# Reshaping a minibinder against a PepSY domain protein

The target was a PepSY domain-containing protein from Aquificaceae, and the sequence used may represent just one domain of it. The site spanned helices and strands, with aliphatic and aromatic side chains lying alongside charged ones.

Target sequence: MKVLVILLFASLSFAGSYHDCIRNAVAIERAIEVARDYVGKPFKVWIGQSKRTGECYWKVNGTEGYIILKAETGEIIKFYRNR

The starting design was an 87-residue helical minibinder: SEEFKELFEFLKYVYGMLLVVKKLVIEKTGDERTIDTLETLIEIHEEAQKYMDENENNMDDDEMGSILSMVLAIKASLISILEELGA

Predicted structure:
Amino acid sequence: MKVLVILLFASLSFAGSYHDCIRNAVAIERAIEVARDYVGKPFKVWIGQSKRTGECYWKVNGTEGYIILKAETGEIIKFYRNR
Amino acid sequence: SEEFKELFEFLKYVYGMLLVVKKLVIEKTGDERTIDTLETLIEIHEEAQKYMDENENNMDDDEMGSILSMVLAIKASLISILEELGA
Repeated sequence: MKVLVILLFASLSFAGSYHDCIRNAVAIERAIEVARDYVGKPFKVWIGQSKRTGECYWKVNGTEGYIILKAETGEIIKFYRNR
Repeated sequence: SEEFKELFEFLKYVYGMLLVVKKLVIEKTGDERTIDTLETLIEIHEEAQKYMDENENNMDDDEMGSILSMVLAIKASLISILEELGA
């Protein structure tokens, strides 16, 4: 039920910040598309937010590495390759 | 925990949406790019479900928050795809 789902998000107390990040972010499929060239097969994707600046980031783990993108633009910030 | 159960139920709900939306895209448009995207999202969702199953009593708030952010983003993508199909 939609009301129960809304209450779940409120009870987790973080939904407002993630909601704003997701609303302004490039779509998850775009983040995955960018990440594939760097991380291999993606298996984990999430939004992170800097507590210092409030800026939002896509973070993608894959079989070959880990990448951080600016959420709003898809611009690559950092890339770490396994090994 | 109660938060874990609620998140796991939400994750399973969105998983059902993923499967339904993929079927609809196949039936209505057959758009290969969208189908490939949905298959990737399904795989990512399945890995998250496996992780939650394996760590039921060992997940902290940060891990649950990251899974929640992923599931919310997947749901947003599904709503966008459904709107395109309905237009």

Each mutant was made from the running best and compared with it. All structures and effects on binding were computed rather than measured, so they may be mistaken.

## Helices 2 and 3 around target Ile22, Ile28 and Glu29

Tyrosine in place of Ile74, on binder helix 3, was computed to be strongly unfavorable against the starting design. The isoleucine had only grazed target Ile28, and the mutant could not be placed on the target with confidence. Probably there was too little room for an aromatic ring.

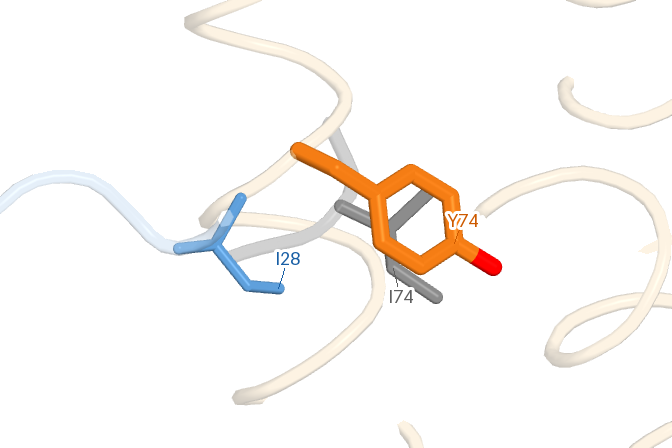
Tyrosine in place of Ile74 near target Ile28, with the old side chain in gray, the new one in orange and the target in blue. These views use one predicted model apiece and draw its polar contacts as dashes; the text counts only contacts that most of the models share.

On helix 2, serine in place of Leu41 underperformed badly in silico. The leucine had rested against target Ile28 and Ile32, whereas the mutant had no reliable binding geometry. A small polar side chain would presumably leave that hydrophobic patch poorly covered.

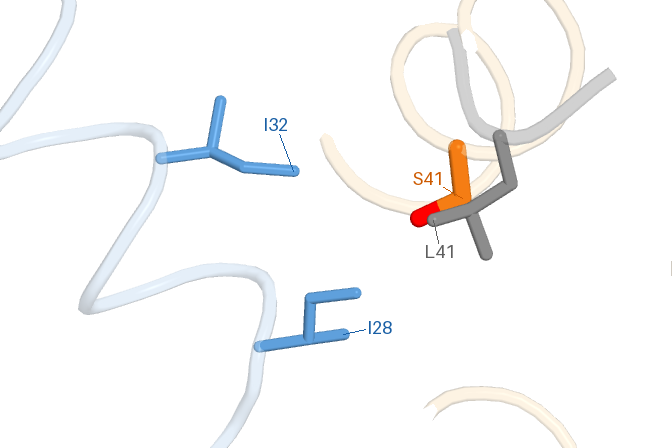
Serine in place of Leu41, with target Ile28 and Ile32.

Glutamate in place of Leu72, on helix 3, was computed to be unfavorable. Leu72 had lain against target Ile22, and the docking became uncertain without it. The likely cost was bringing a charge up to a nonpolar surface.

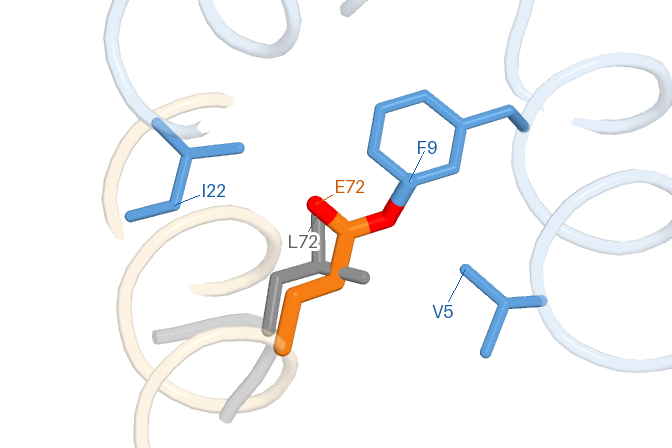
Glutamate in place of Leu72, with target Val5, Phe9 and Ile22.

With serine in place of Thr37, on helix 2, the binder underperformed by a wide margin in silico. The threonine had packed against target Glu29, and no dependable complex emerged for the mutant. Serine keeps the hydroxyl but lacks the methyl, which suggested that this small piece of packing mattered.

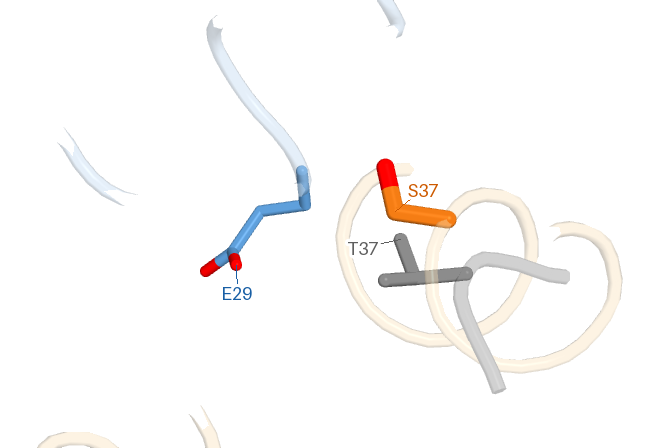
Serine in place of Thr37, beside target Glu29.

Phenylalanine in place of Leu72 underperformed in silico. Where leucine had met target Ile22, the aromatic ring gave no trustworthy arrangement. Since both a charged and a larger hydrophobic replacement had lost ground, leucine's shape seemed to count along with its nonpolar character.

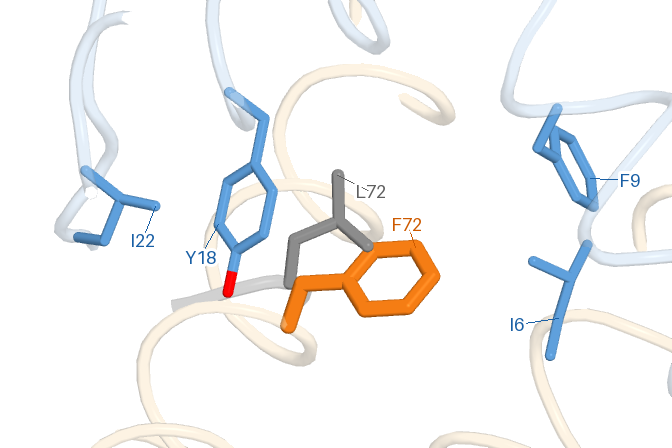
Phenylalanine in place of Leu72, among target Ile6, Phe9, Tyr18 and Ile22.

## Helix 3 and the target's strands

Lysine in place of Met70 was computed to be highly unfavorable. The methionine had lightly brushed target Ile28 and Val45, and the mutant's position was left unresolved. Even with so little direct contact, these surroundings may have been too hydrophobic for a charged amine.

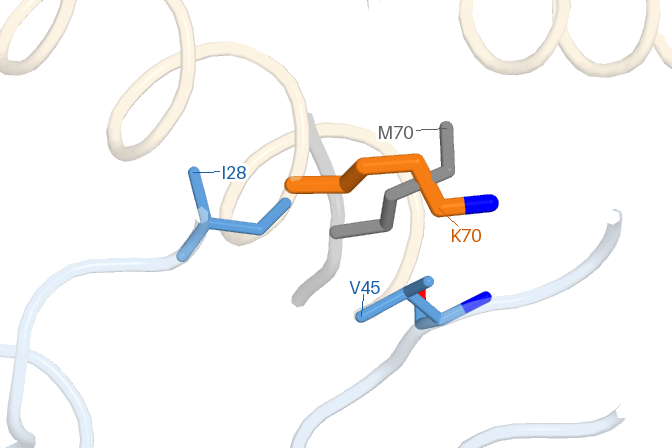
Lysine in place of Met70, with target Ile28 and Val45.

The mutant with tyrosine in place of Ala73 underperformed severely in silico. Alanine's methyl had nestled against target Ile28 and Trp58, but with tyrosine no convincing complex was found. Such a short side chain reaches its neighbors only where the helix lies close, so a ring probably could not fit.

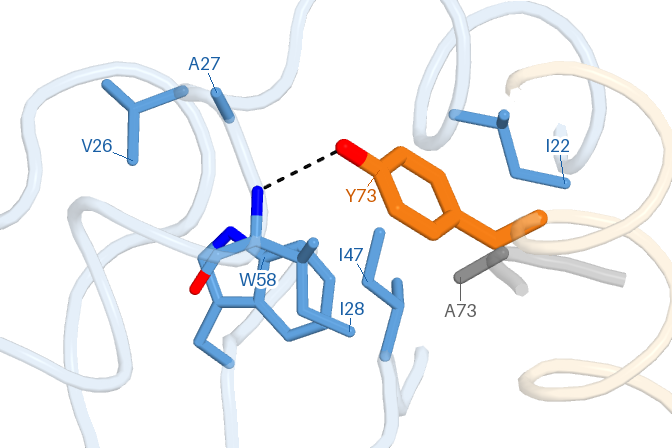
Tyrosine in place of Ala73, among target Ile22, Ile28, Ile47 and Trp58.

Tryptophan in place of Ser69 was computed to be unfavorable. The serine had sat against target Tyr18 and hydrogen-bonded to the backbone of target Ile47; the mutant could not be docked reliably. An indole would be unlikely to reproduce the close approach of a small hydroxyl to a strand.

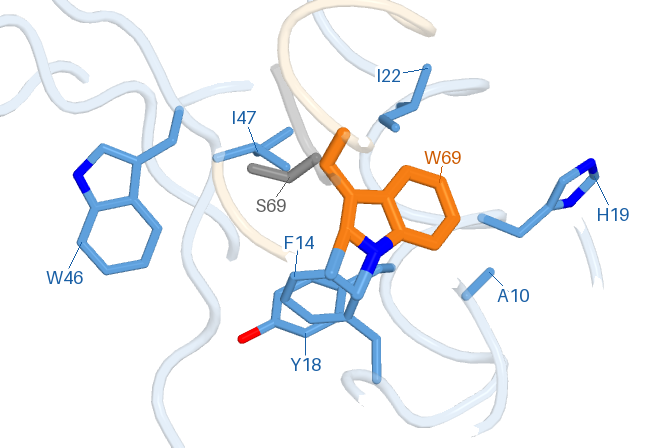
Tryptophan in place of Ser69, with target residues including Tyr18, Trp46 and Ile47.

## Along helix 2

Methionine in place of Ile44 underperformed in silico. Isoleucine had covered target Pro42 and Phe43, while methionine left the binding mode uncertain. Both are hydrophobic, so the difference perhaps lay in a compact, branched side chain fitting better than a long, flexible one.

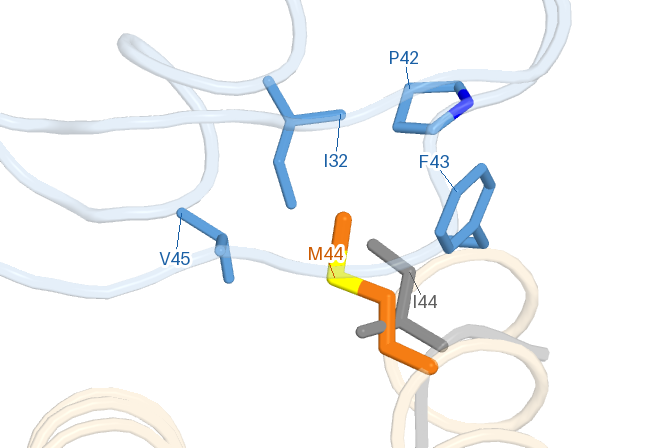
Methionine in place of Ile44, with target Ile32, Pro42, Phe43 and Val45.

Leucine in place of Arg33 was computed to be very unfavorable. The arginine had formed a salt bridge with target Glu33, which leucine cannot do, and the mutant had no well-defined placement. The charge pair may have helped to orient the helix.

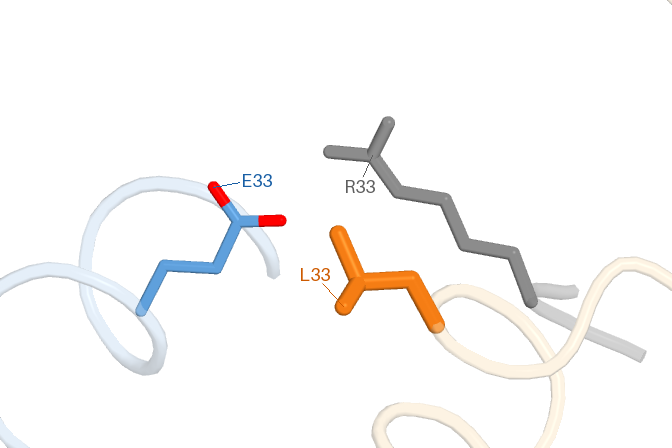
Leucine in place of binder Arg33, opposite target Glu33.

Putting serine in place of Thr40 made the design underperform in silico. Threonine had both touched target Ile32 and hydrogen-bonded to target Arg36. The mutant's geometry was too uncertain to interpret, but serine could in principle keep the hydrogen bond, which pointed to the missing methyl.

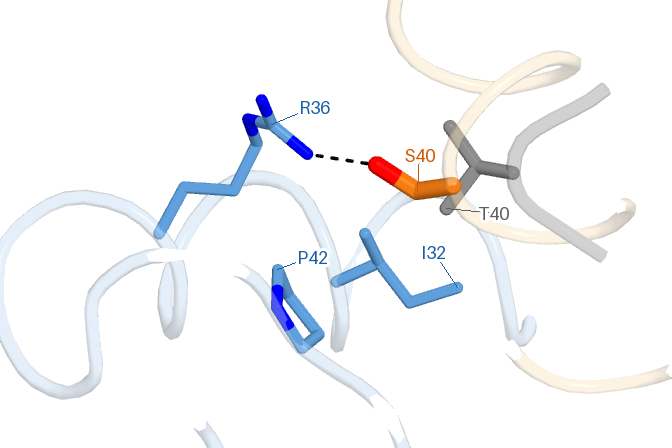
Serine in place of Thr40, with target Ile32, Arg36 and Pro42.

Leucine in place of Glu47 outperformed the starting design in silico, and this mutant became the running best. Glutamate had hardly reached target Phe43, whereas leucine packed against it. An aliphatic side chain was plausibly a better partner for the ring than a carboxylate, which prefers water.

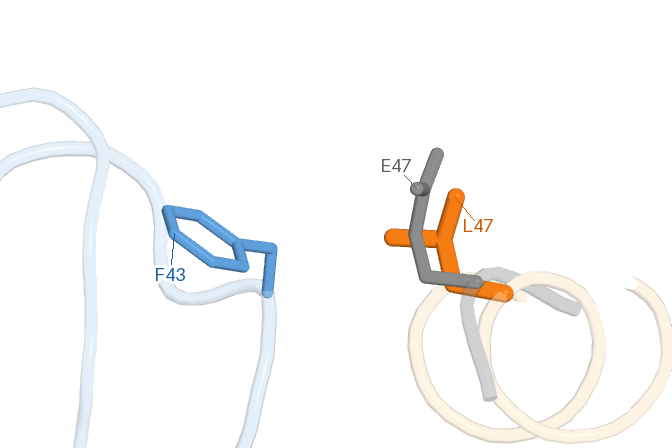
Leucine in place of Glu47, beside target Phe43.

## Helix 3 opposite target Lys44 and Trp46

Leucine in place of Ser66 was computed to be unfavorable relative to the running best, which now carried Leu47. Like serine, it lay against target Trp46. Elsewhere, binder Leu41 picked up packing with target Ile32, and binder Ile44 with target Val45, so the contacts did not explain the decline.

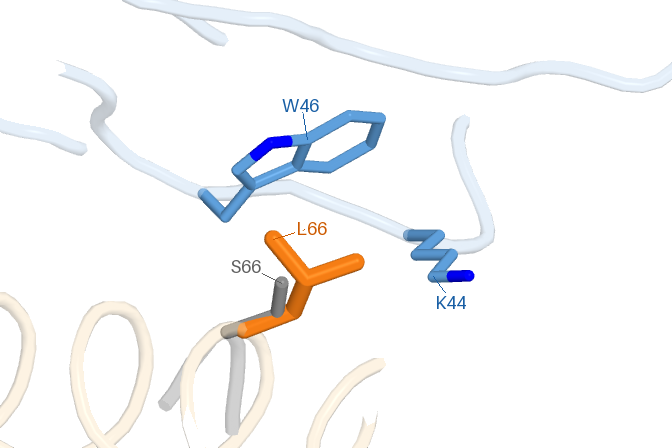
Leucine in place of Ser66, with target Lys44 and Trp46.

Isoleucine in place of Ser66 underperformed heavily in silico. It reached target Lys44 as well as Trp46, but the binder shifted. Binder Ser69 gained a hydrogen bond to target Tyr18 and packing with Trp46, while binder Ala73 came away from target Ile22 and Ile28. Accommodating the branched side chain may have cost the close fit farther along the helix.

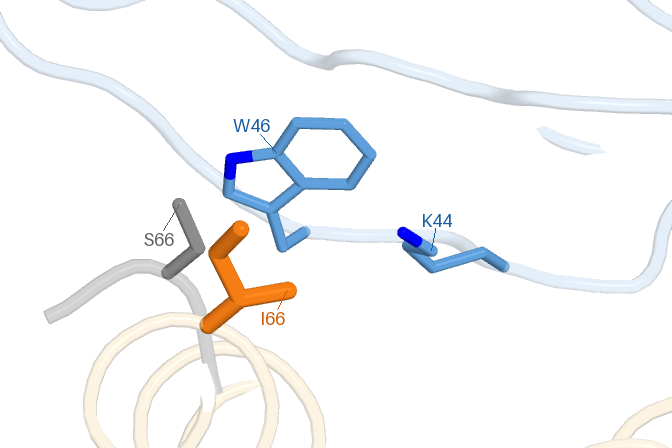
Isoleucine in place of Ser66, with target Lys44 and Trp46.

Glutamate in place of Ser66 was computed to be strongly favorable, and it joined Leu47 in the running best. It kept the contact with target Trp46, lay along target Lys44 and formed a salt bridge with that lysine. Isoleucine had touched the same residues to no benefit, so charge pairing was the likeliest source of the gain.

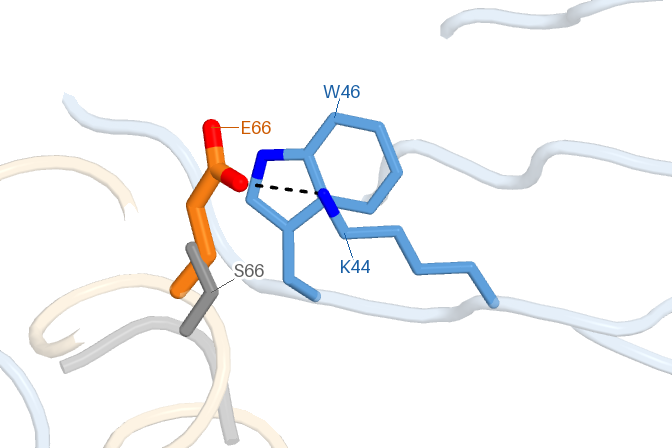
Glutamate in place of Ser66, with target Lys44 and Trp46.

## The surface around target Glu29

With lysine in place of Ser77, on helix 3, the design underperformed the running best in silico. A hydrogen bond to target Glu29 became a salt bridge, and the lysine also leaned on target Ile28, but the binder moved. Backbone hydrogen bonding with target Tyr18 passed from binder Gly65 to Ser69 and Ala73, and binder Met70 met target Lys44. Meanwhile binder Leu68 lost its packing with target Tyr18, as did binder Ser69 with target Ile47. The rearrangement apparently cost more than the new charge pair returned.

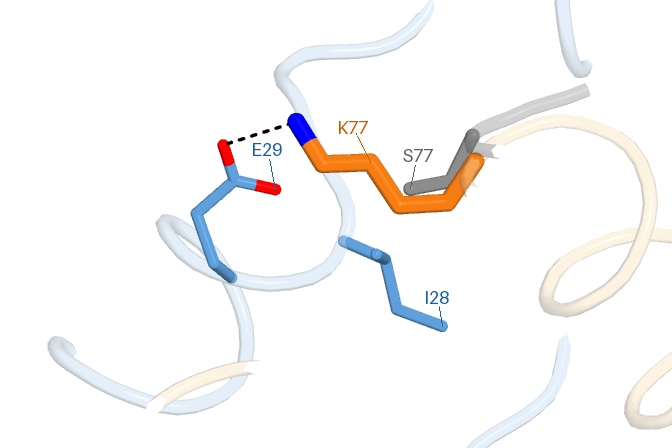
Lysine in place of Ser77, with target Ile28 and Glu29.

Arginine in place of Thr34, on helix 2, outperformed the running best in silico and was kept. Threonine had made no persistent contact with the target, whereas arginine formed a salt bridge with Glu29. Nearby, binder Asp36 gained a backbone hydrogen bond with target Arg36, binder Thr37 met target Ile32, and binder Thr40 met target Pro42. The long side chain seemed to reach the carboxylate while letting helix 2 settle more closely.

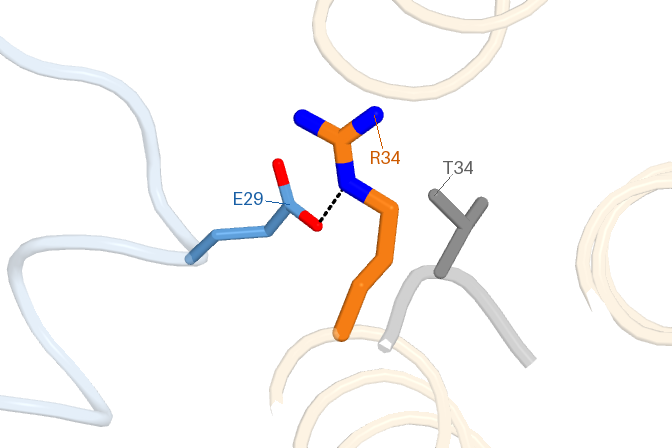
Arginine in place of Thr34, beside target Glu29.

## The whole interface

The overall best design carried Arg34, Leu47 and Glu66, and it far outperformed the start in silico.

Final sequence: SEEFKELFEFLKYVYGMLLVVKKLVIEKTGDERRIDTLETLIEIHELAQKYMDENENNMDDDEMGEILSMVLAIKASLISILEELGA

Its interface was predicted with confidence. Helices 2 and 3 supplied most of it, while Glu3, Glu6 and Phe10 of binder helix 1 met the target around Leu8, Ser11 and Leu12.

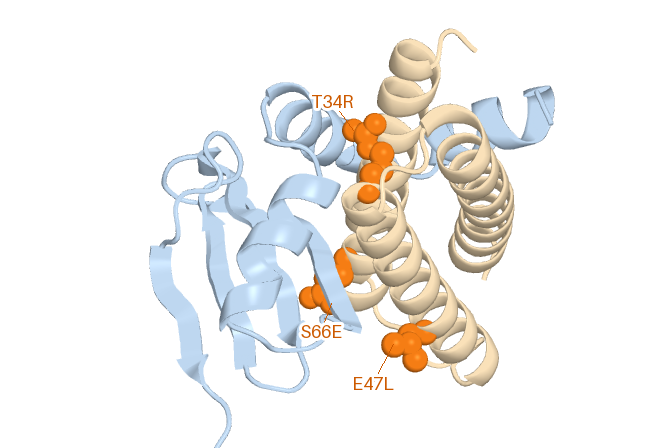
The final complex, with the target in pale blue, the binder in pale orange and the side chains that differ from the start as orange spheres.

The predictions favored a closely fitted aliphatic center: binder Leu41 against target Ile28 and Ile32, binder Ile44 and Leu47 against target Phe43, and binder Met70 and Ile74 against target Val45 and Ile28, respectively. Small side chains were preferred at binder Ser69, which bonded to the target backbone, and at Ala73, beside target Trp58. Threonine was favored over serine at binder positions 37 and 40.

Around that center, the predictions favored complementary charges, with binder Glu66 facing target Lys44 and binder Arg34 facing target Glu29. Binder Glu43 also paired with target Lys41, though it was never varied. Arg33, Leu72 and Ser77 of the binder were preferred to the replacements tried, although none was among the final interface contacts.

The mutations to avoid, by these predictions, were aromatic rings at binder positions 69, 72, 73 and 74, polar or charged groups in the hydrophobic center, and aliphatic side chains at position 66. Even a new salt bridge was computed to be unfavorable when it came with a shift that disturbed the packing of helix 3.